Q: How does a small protein grip a site that mixes acidic side chains with proline-rich loops? The carboxylates need polar partners to replace water, while the prolines offer only small nonpolar patches. The target is a ricin B lectin from Pseudonocardiaceae, and the design is an 83-residue minibinder.

Target: MITYYSAYDNDPPGSRAIAHPNARHSQAGGTGTYADPLTLASDPREIAVGTLVYVPTVQKYFVMEDDCESCIAEWGDGRVPHLDLFMPNGNDSSVTACQHQLTPEGRVTVELNPPPGRTVSSTPLYSGGRCFSG

Starting binder: QREFTIKKAVPQPIPDDRILVRLELEDENGDLWVAKLVYDPDGRIVSARMYDFSGSGAAYEVEVEVDGDRVRVLRMRRVEPLR

Folding the sequences together gives this model.
Amino acid sequence: MITYYSAYDNDPPGSRAIAHPNARHSQAGGTGTYADPLTLASDPREIAVGTLVYVPTVQKYFVMEDDCESCIAEWGDGRVPHLDLFMPNGNDSSVTACQHQLTPEGRVTVELNPPPGRTVSSTPLYSGGRCFSG
Amino acid sequence: QREFTIKKAVPQPIPDDRILVRLELEDENGDLWVAKLVYDPDGRIVSARMYDFSGSGAAYEVEVEVDGDRVRVLRMRRVEPLR
């Protein structure tokens, strides 16, 4: 399962704090390239901190560096896999609609420990109040 | 009222001159919990959340006292995950 989050709905709201600030970034961010992957949040028992993930549906690289409370509850309760993907530029309530719009129904295949050179979209997930559903 | 031992603490500055401290906690059975404490500029805890990493992963709002490497939970209420 894949969902999205932003600074708007982070803990605390408005912050870019991450649970593991010494893996790649000191706070949630990234560009989605192999060299500068976007922040991913999950359960560190499911996805080890520092793990690189390529998400083909948005054509971006992510790195595990944050906790996701719902992911932790779901993994702890039933081993339900869940990744929560950081959306940059989300500083208003309009980002919440985009988070839901980008969330796929059902399962999405992702690549753990991907090589460099996967196709990377330069289209942001969210920018200027606009949602960019691929 | 439950007591926990702090195994790891990671402070981070956040907006409005507050500090978020993520604590890895060990309970009386040796099980892992995580707490996230928000301190105001005066050093008072203004928000505290916990989750049970060794169990169901349920989230709680808590009232705590911190003394050295010990955390005592005074009140605990189960809540919906923030995300």

A: All structures and binding effects here are computed, and none of these binders has been made or assayed. Each round mutates the reference, meaning the best binder so far.

Q: What does P81Y/R83D do? In the binder's tail, P81 rests on target E69 and S70, while R83 forms salt bridges with target D66 and D84 amid several hydrogen bonds.

A: It ranks worse. Y81 adds a hydrogen bond to target E69, but D83 loses the arginine's network and sits near target E74. Charge repulsion plausibly contributes.

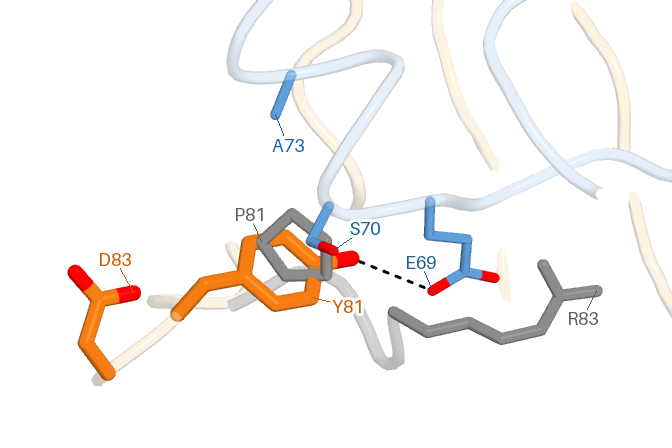
P81Y/R83D by target E69, S70 and A73, with the old binder overlaid on the new pose: old side chains gray, new ones orange, target residues blue. Here and below, any dashes link polar atoms that lie close in one sampled model; some don't hold up in repeat predictions, and the text doesn't count them.

Q: And R49L/F53L? Strand residue R49 pairs with target D11 and E69, and loop residue F53 lies against target P44 and I72.

A: Predicted binding is far weaker. No reliable pose emerges, but leucine cannot form salt bridges and offers less surface than an aromatic ring, so either mutation could be responsible.

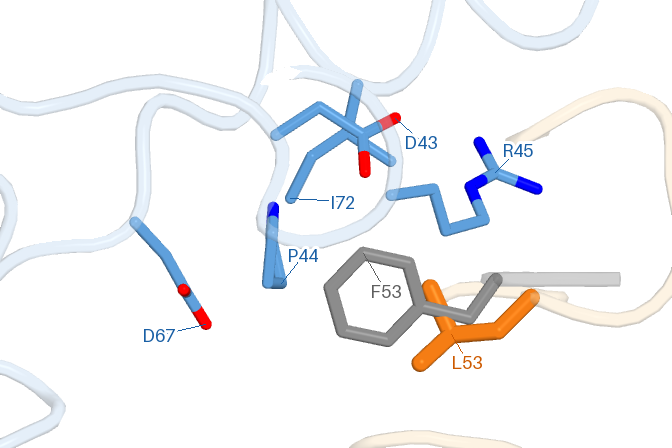
F53L with target P44, R45, D67 and I72.

Q: What about L20T/S56A? Strand residue L20 only grazes target D11, P12 and A17, and loop residue S56 skims the target helix around A73.

A: This scores far below the reference, with no dependable pose. Such light contacts don't explain it, though L20 may support the binder's own fold.

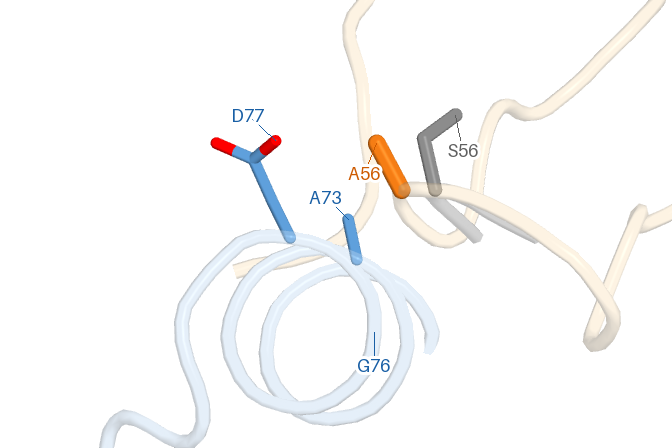
S56A, overlaid on the earlier pose, near target A73, G76 and D77.

Q: Q12Y/P13K changes the binder's first strand. Q12 touches target A17 and hydrogen-bonds to the backbone of target I18, while binder P13 has no steady partner. What happens?

A: The predicted effect is strongly negative, and the binder's placement becomes uncertain. Tyrosine may be unable to reproduce glutamine's hydrogen bond, and losing proline may loosen the strand.

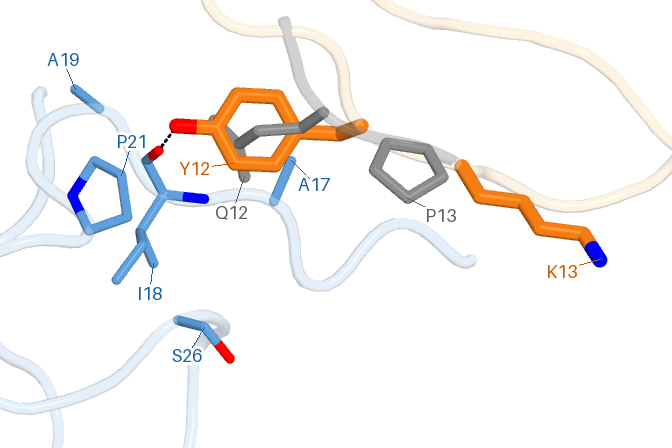
Q12Y/P13K near target A17, I18 and P21.

Q: How does I14M/R83K fare? Strand residue I14 sits against target P12 and S15, and R83 bridges target D66 and D84.

A: It is predicted to bind worse. M14 loses target S15, and K83 keeps target D66 but loses D84. Charge alone may not replace arginine's broad, hydrogen-bonding tip, although methionine could share the blame.

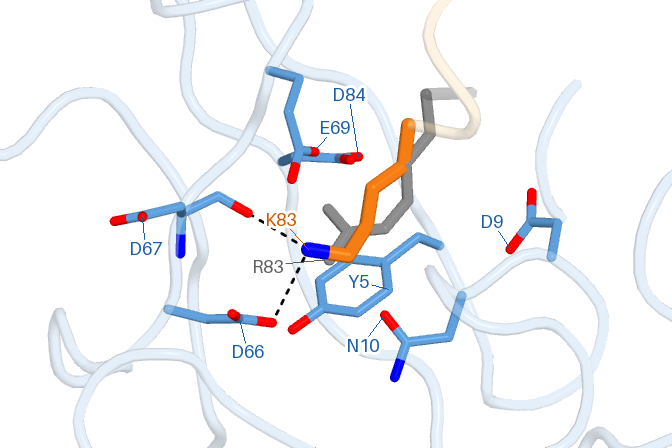
R83K among target Y5, N10, D66 and D84.

Q: And V10L/I14V, both in the first strand? V10 touches target P21, and I14 touches target P12 and S15.

A: The pair ranks better and becomes the reference. Both positions keep their partners, binder P15 gains target G14, and binder K36 loses its salt bridge to target D11. The resized side chains may fit these loops more closely, but neither earns separate credit.

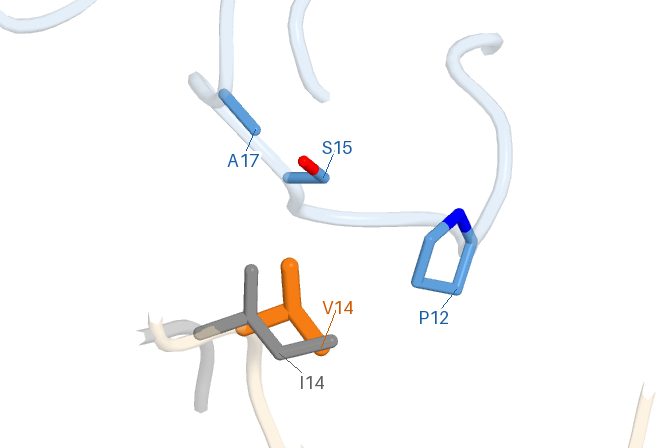
I14V beside target P12, S15 and A17.

Q: What about V14I/R18A? V14 contacts target P12 and S15, and R18, on the second strand, also leans on that proline.

A: Predicted binding is weaker. A18 makes no lasting contact, and binder I14 and P15 both lose target S15. Thinner packing on this loop is the likely cost.

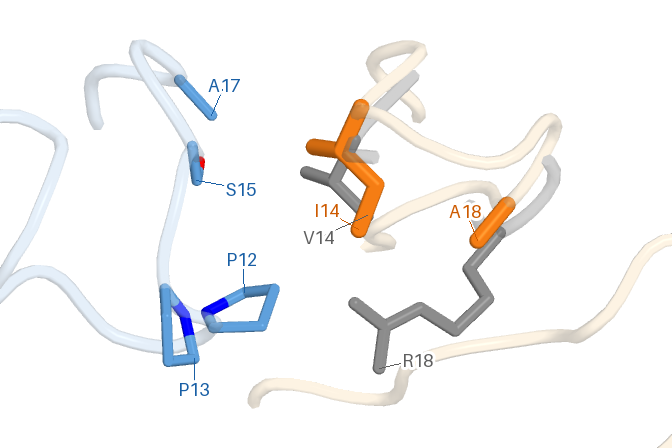
V14I/R18A with target P12, P13 and S15.

Q: What comes of Q12F/P15M? Q12 bonds to the target's I18 backbone, and P15, on the same strand, covers target G14 and S15.

A: It ranks far worse. F12 still touches target A17 but has no side-chain hydrogen bond to offer, and M15 finds no steady partner. Extra nonpolar bulk apparently cannot replace those interactions.

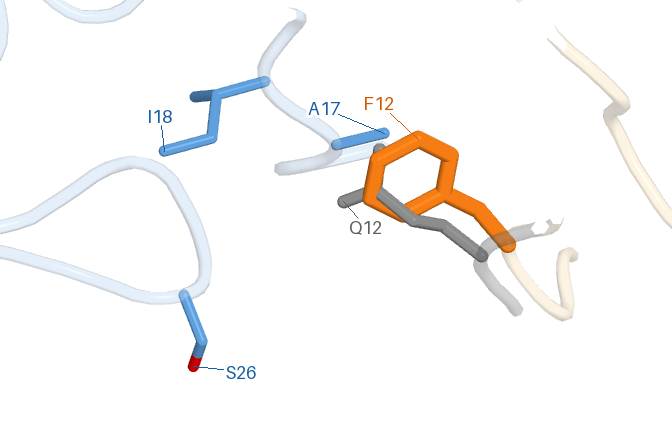
Q12F near target A17, I18 and S26.

Q: And P15L/F53Y? P15 meets target G14 and S15, while F53 meets target P44 and I72.

A: The variant scores below the reference. L15 keeps only target G14. Y53 hydrogen-bonds to target D67 but leaves P44, and binder Y51 loses target D67 and I72. Either patch could account for the decline.

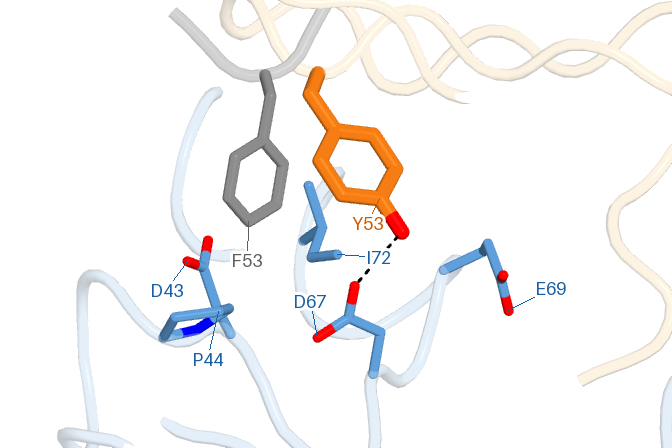
F53Y with target P44, D67, E69 and I72.

Q: F53L/R83I replaces the ring on target P44 and I72 and the arginine between target D66 and D84. What follows?

A: The predicted effect is negative. L53 holds target I72 but not P44, and I83 only brushes the surface. Lost salt bridges and reduced packing probably both matter.

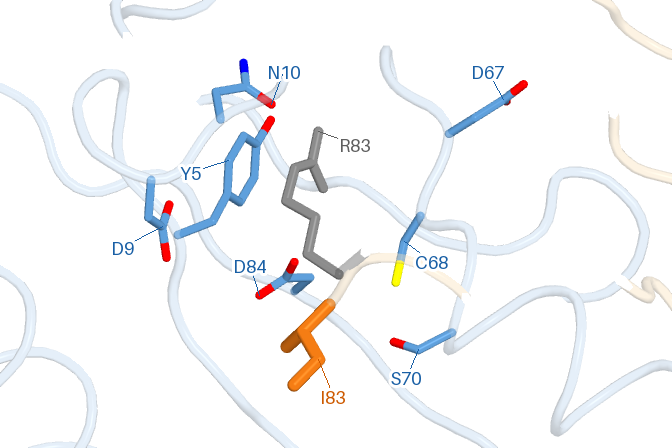
R83I near target Y5, N10, S70 and D84.

Q: How about L10E/S54R? L10 rests on target P21, and loop residue S54 lightly touches target R45.

A: It is predicted to bind worse. E10 scarcely reaches target P21, and R54 has no stable contact. A carboxylate likely suits a proline ring poorly, and target R45 may repel the new arginine.

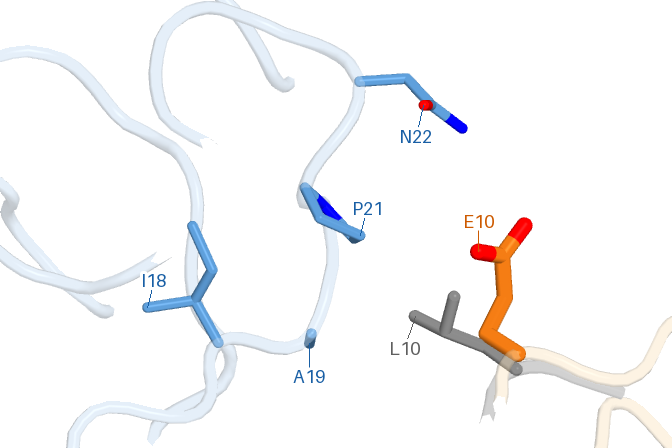
L10E beside target P21 and N22.

Q: And P15E/S56D? P15 lies on target G14 and S15, and S56 grazes the target helix carrying D77.

A: This ranks worse. Both acids make only faint contact, and binder Q12 loses target A17. Poorer packing, or added negative charge beside an acidic helix, could explain it.

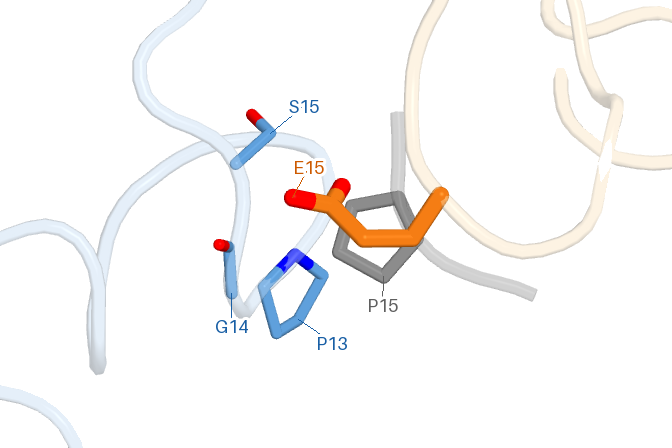
P15E with target P13, G14 and S15.

Q: What does V38D/R83N do? V38, on the third strand, just reaches target P12, while R83 pairs with target D66 and D84.

A: Predicted binding is much weaker, and there is no trustworthy pose to inspect. Asparagine cannot form those salt bridges, and aspartate may destabilize the strand.

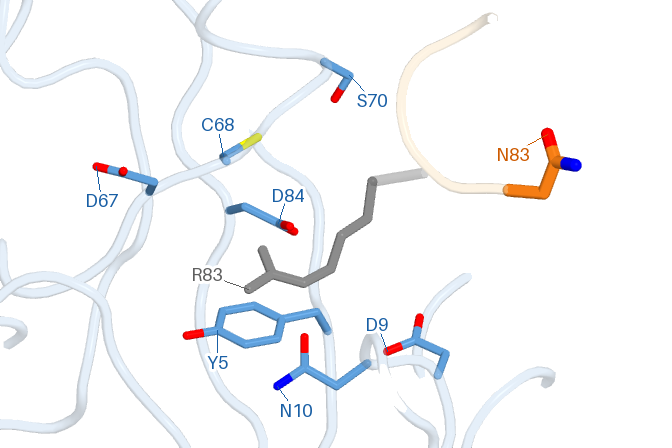
R83N, overlaid on the earlier pose, near target N10, D67 and D84.

Q: And Q12I/P15L? Q12 engages target A17 and the I18 backbone, and P15 engages target G14 and S15.

A: It scores far below the reference. I12 loses the hydrogen bond, and binder L15 and V14 lose target S15. Every replacement of Q12 so far accompanies a large drop, suggesting that its bond matters, though none is made alone.

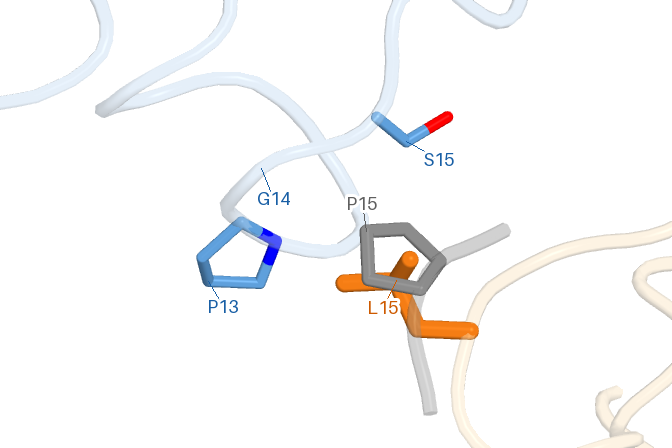
P15L beside target P13, G14 and S15.

Q: What about F53Y/S56T? F53 sits on target P44 and I72, with a backbone bond to target R45, and S56 skims the target helix.

A: The pair is predicted to bind better and becomes the reference. Y53 keeps both packing partners and hydrogen-bonds to target D67, binder S54 takes up a backbone bond to target R45, and T56 stays peripheral. The added hydroxyl is a plausible reason, but F53Y ranks worse alongside P15L, so the accompanying mutation seems to matter.

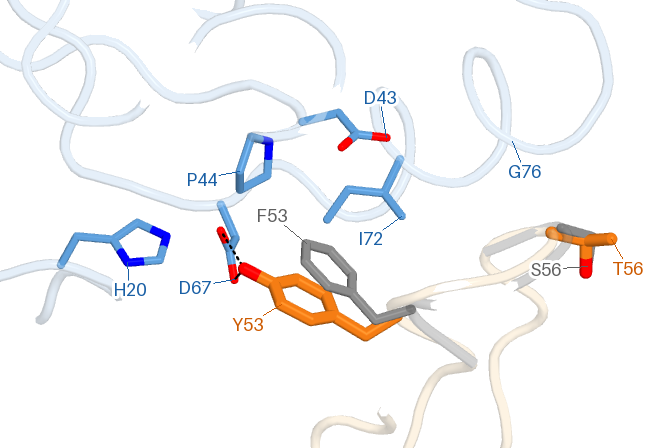
F53Y/S56T with target P44, D67, I72 and G76.

Q: And K7L/D69N? Neither the binder's strand residue K7 nor its loop residue D69 has a steady target contact.

A: It ranks about the same, so the reference stands. Neither new residue engages the target, which probably explains the indifference.

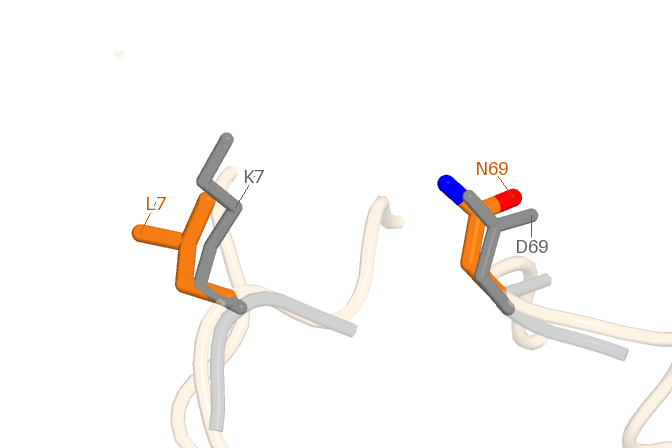
K7L/D69N, with no target residue close enough to draw.

Q: Which design is best overall?

A: The one carrying V10L/I14V/F53Y/S56T, which ranks far better than the start and has a confidently predicted interface.

Final binder: QREFTIKKALPQPVPDDRILVRLELEDENGDLWVAKLVYDPDGRIVSARMYDYSGTGAAYEVEVEVDGDRVRVLRMRRVEPLR

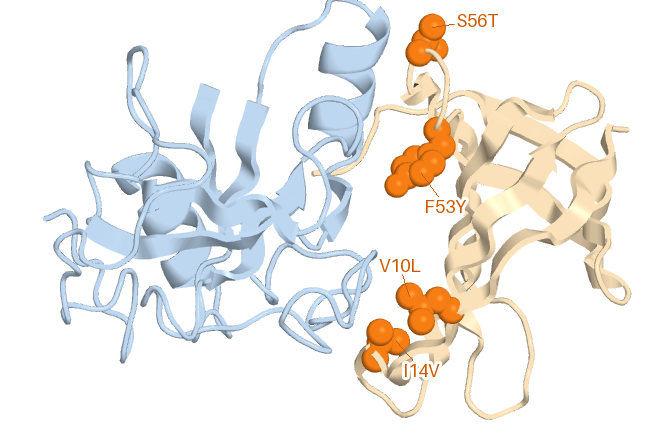
The final complex, with the target pale blue, the binder pale orange and side chains that differ from the start as orange spheres.

Q: So what does this target want from a binder?

A: The predictions favor closely fitting nonpolar side chains on the target's loops: binder L10 on target P21, and binder V14 and P15 along target P12, G14 and S15. Between them, they favor glutamine at binder position 12, bonding to the target's I18 backbone.

At the acidic patch, they favor positive charges and hydrogen-bonding aromatics. Binder R22 and R49 pair with target D67 and E69 respectively, while binder Y51 and Y53 bond to target D67 and cover I72. Binder P81 and L82 hold the tail against target E69 and S70. Binder R83 seems worth keeping, since every variant replacing it ranks worse, although it is not among the final model's steady contacts.

The predictions disfavor new acids at the interface, hydrophobic or aromatic replacements for binder Q12, and the loss of binder P15. Because the mutations all come in pairs, each single-position preference remains an inference.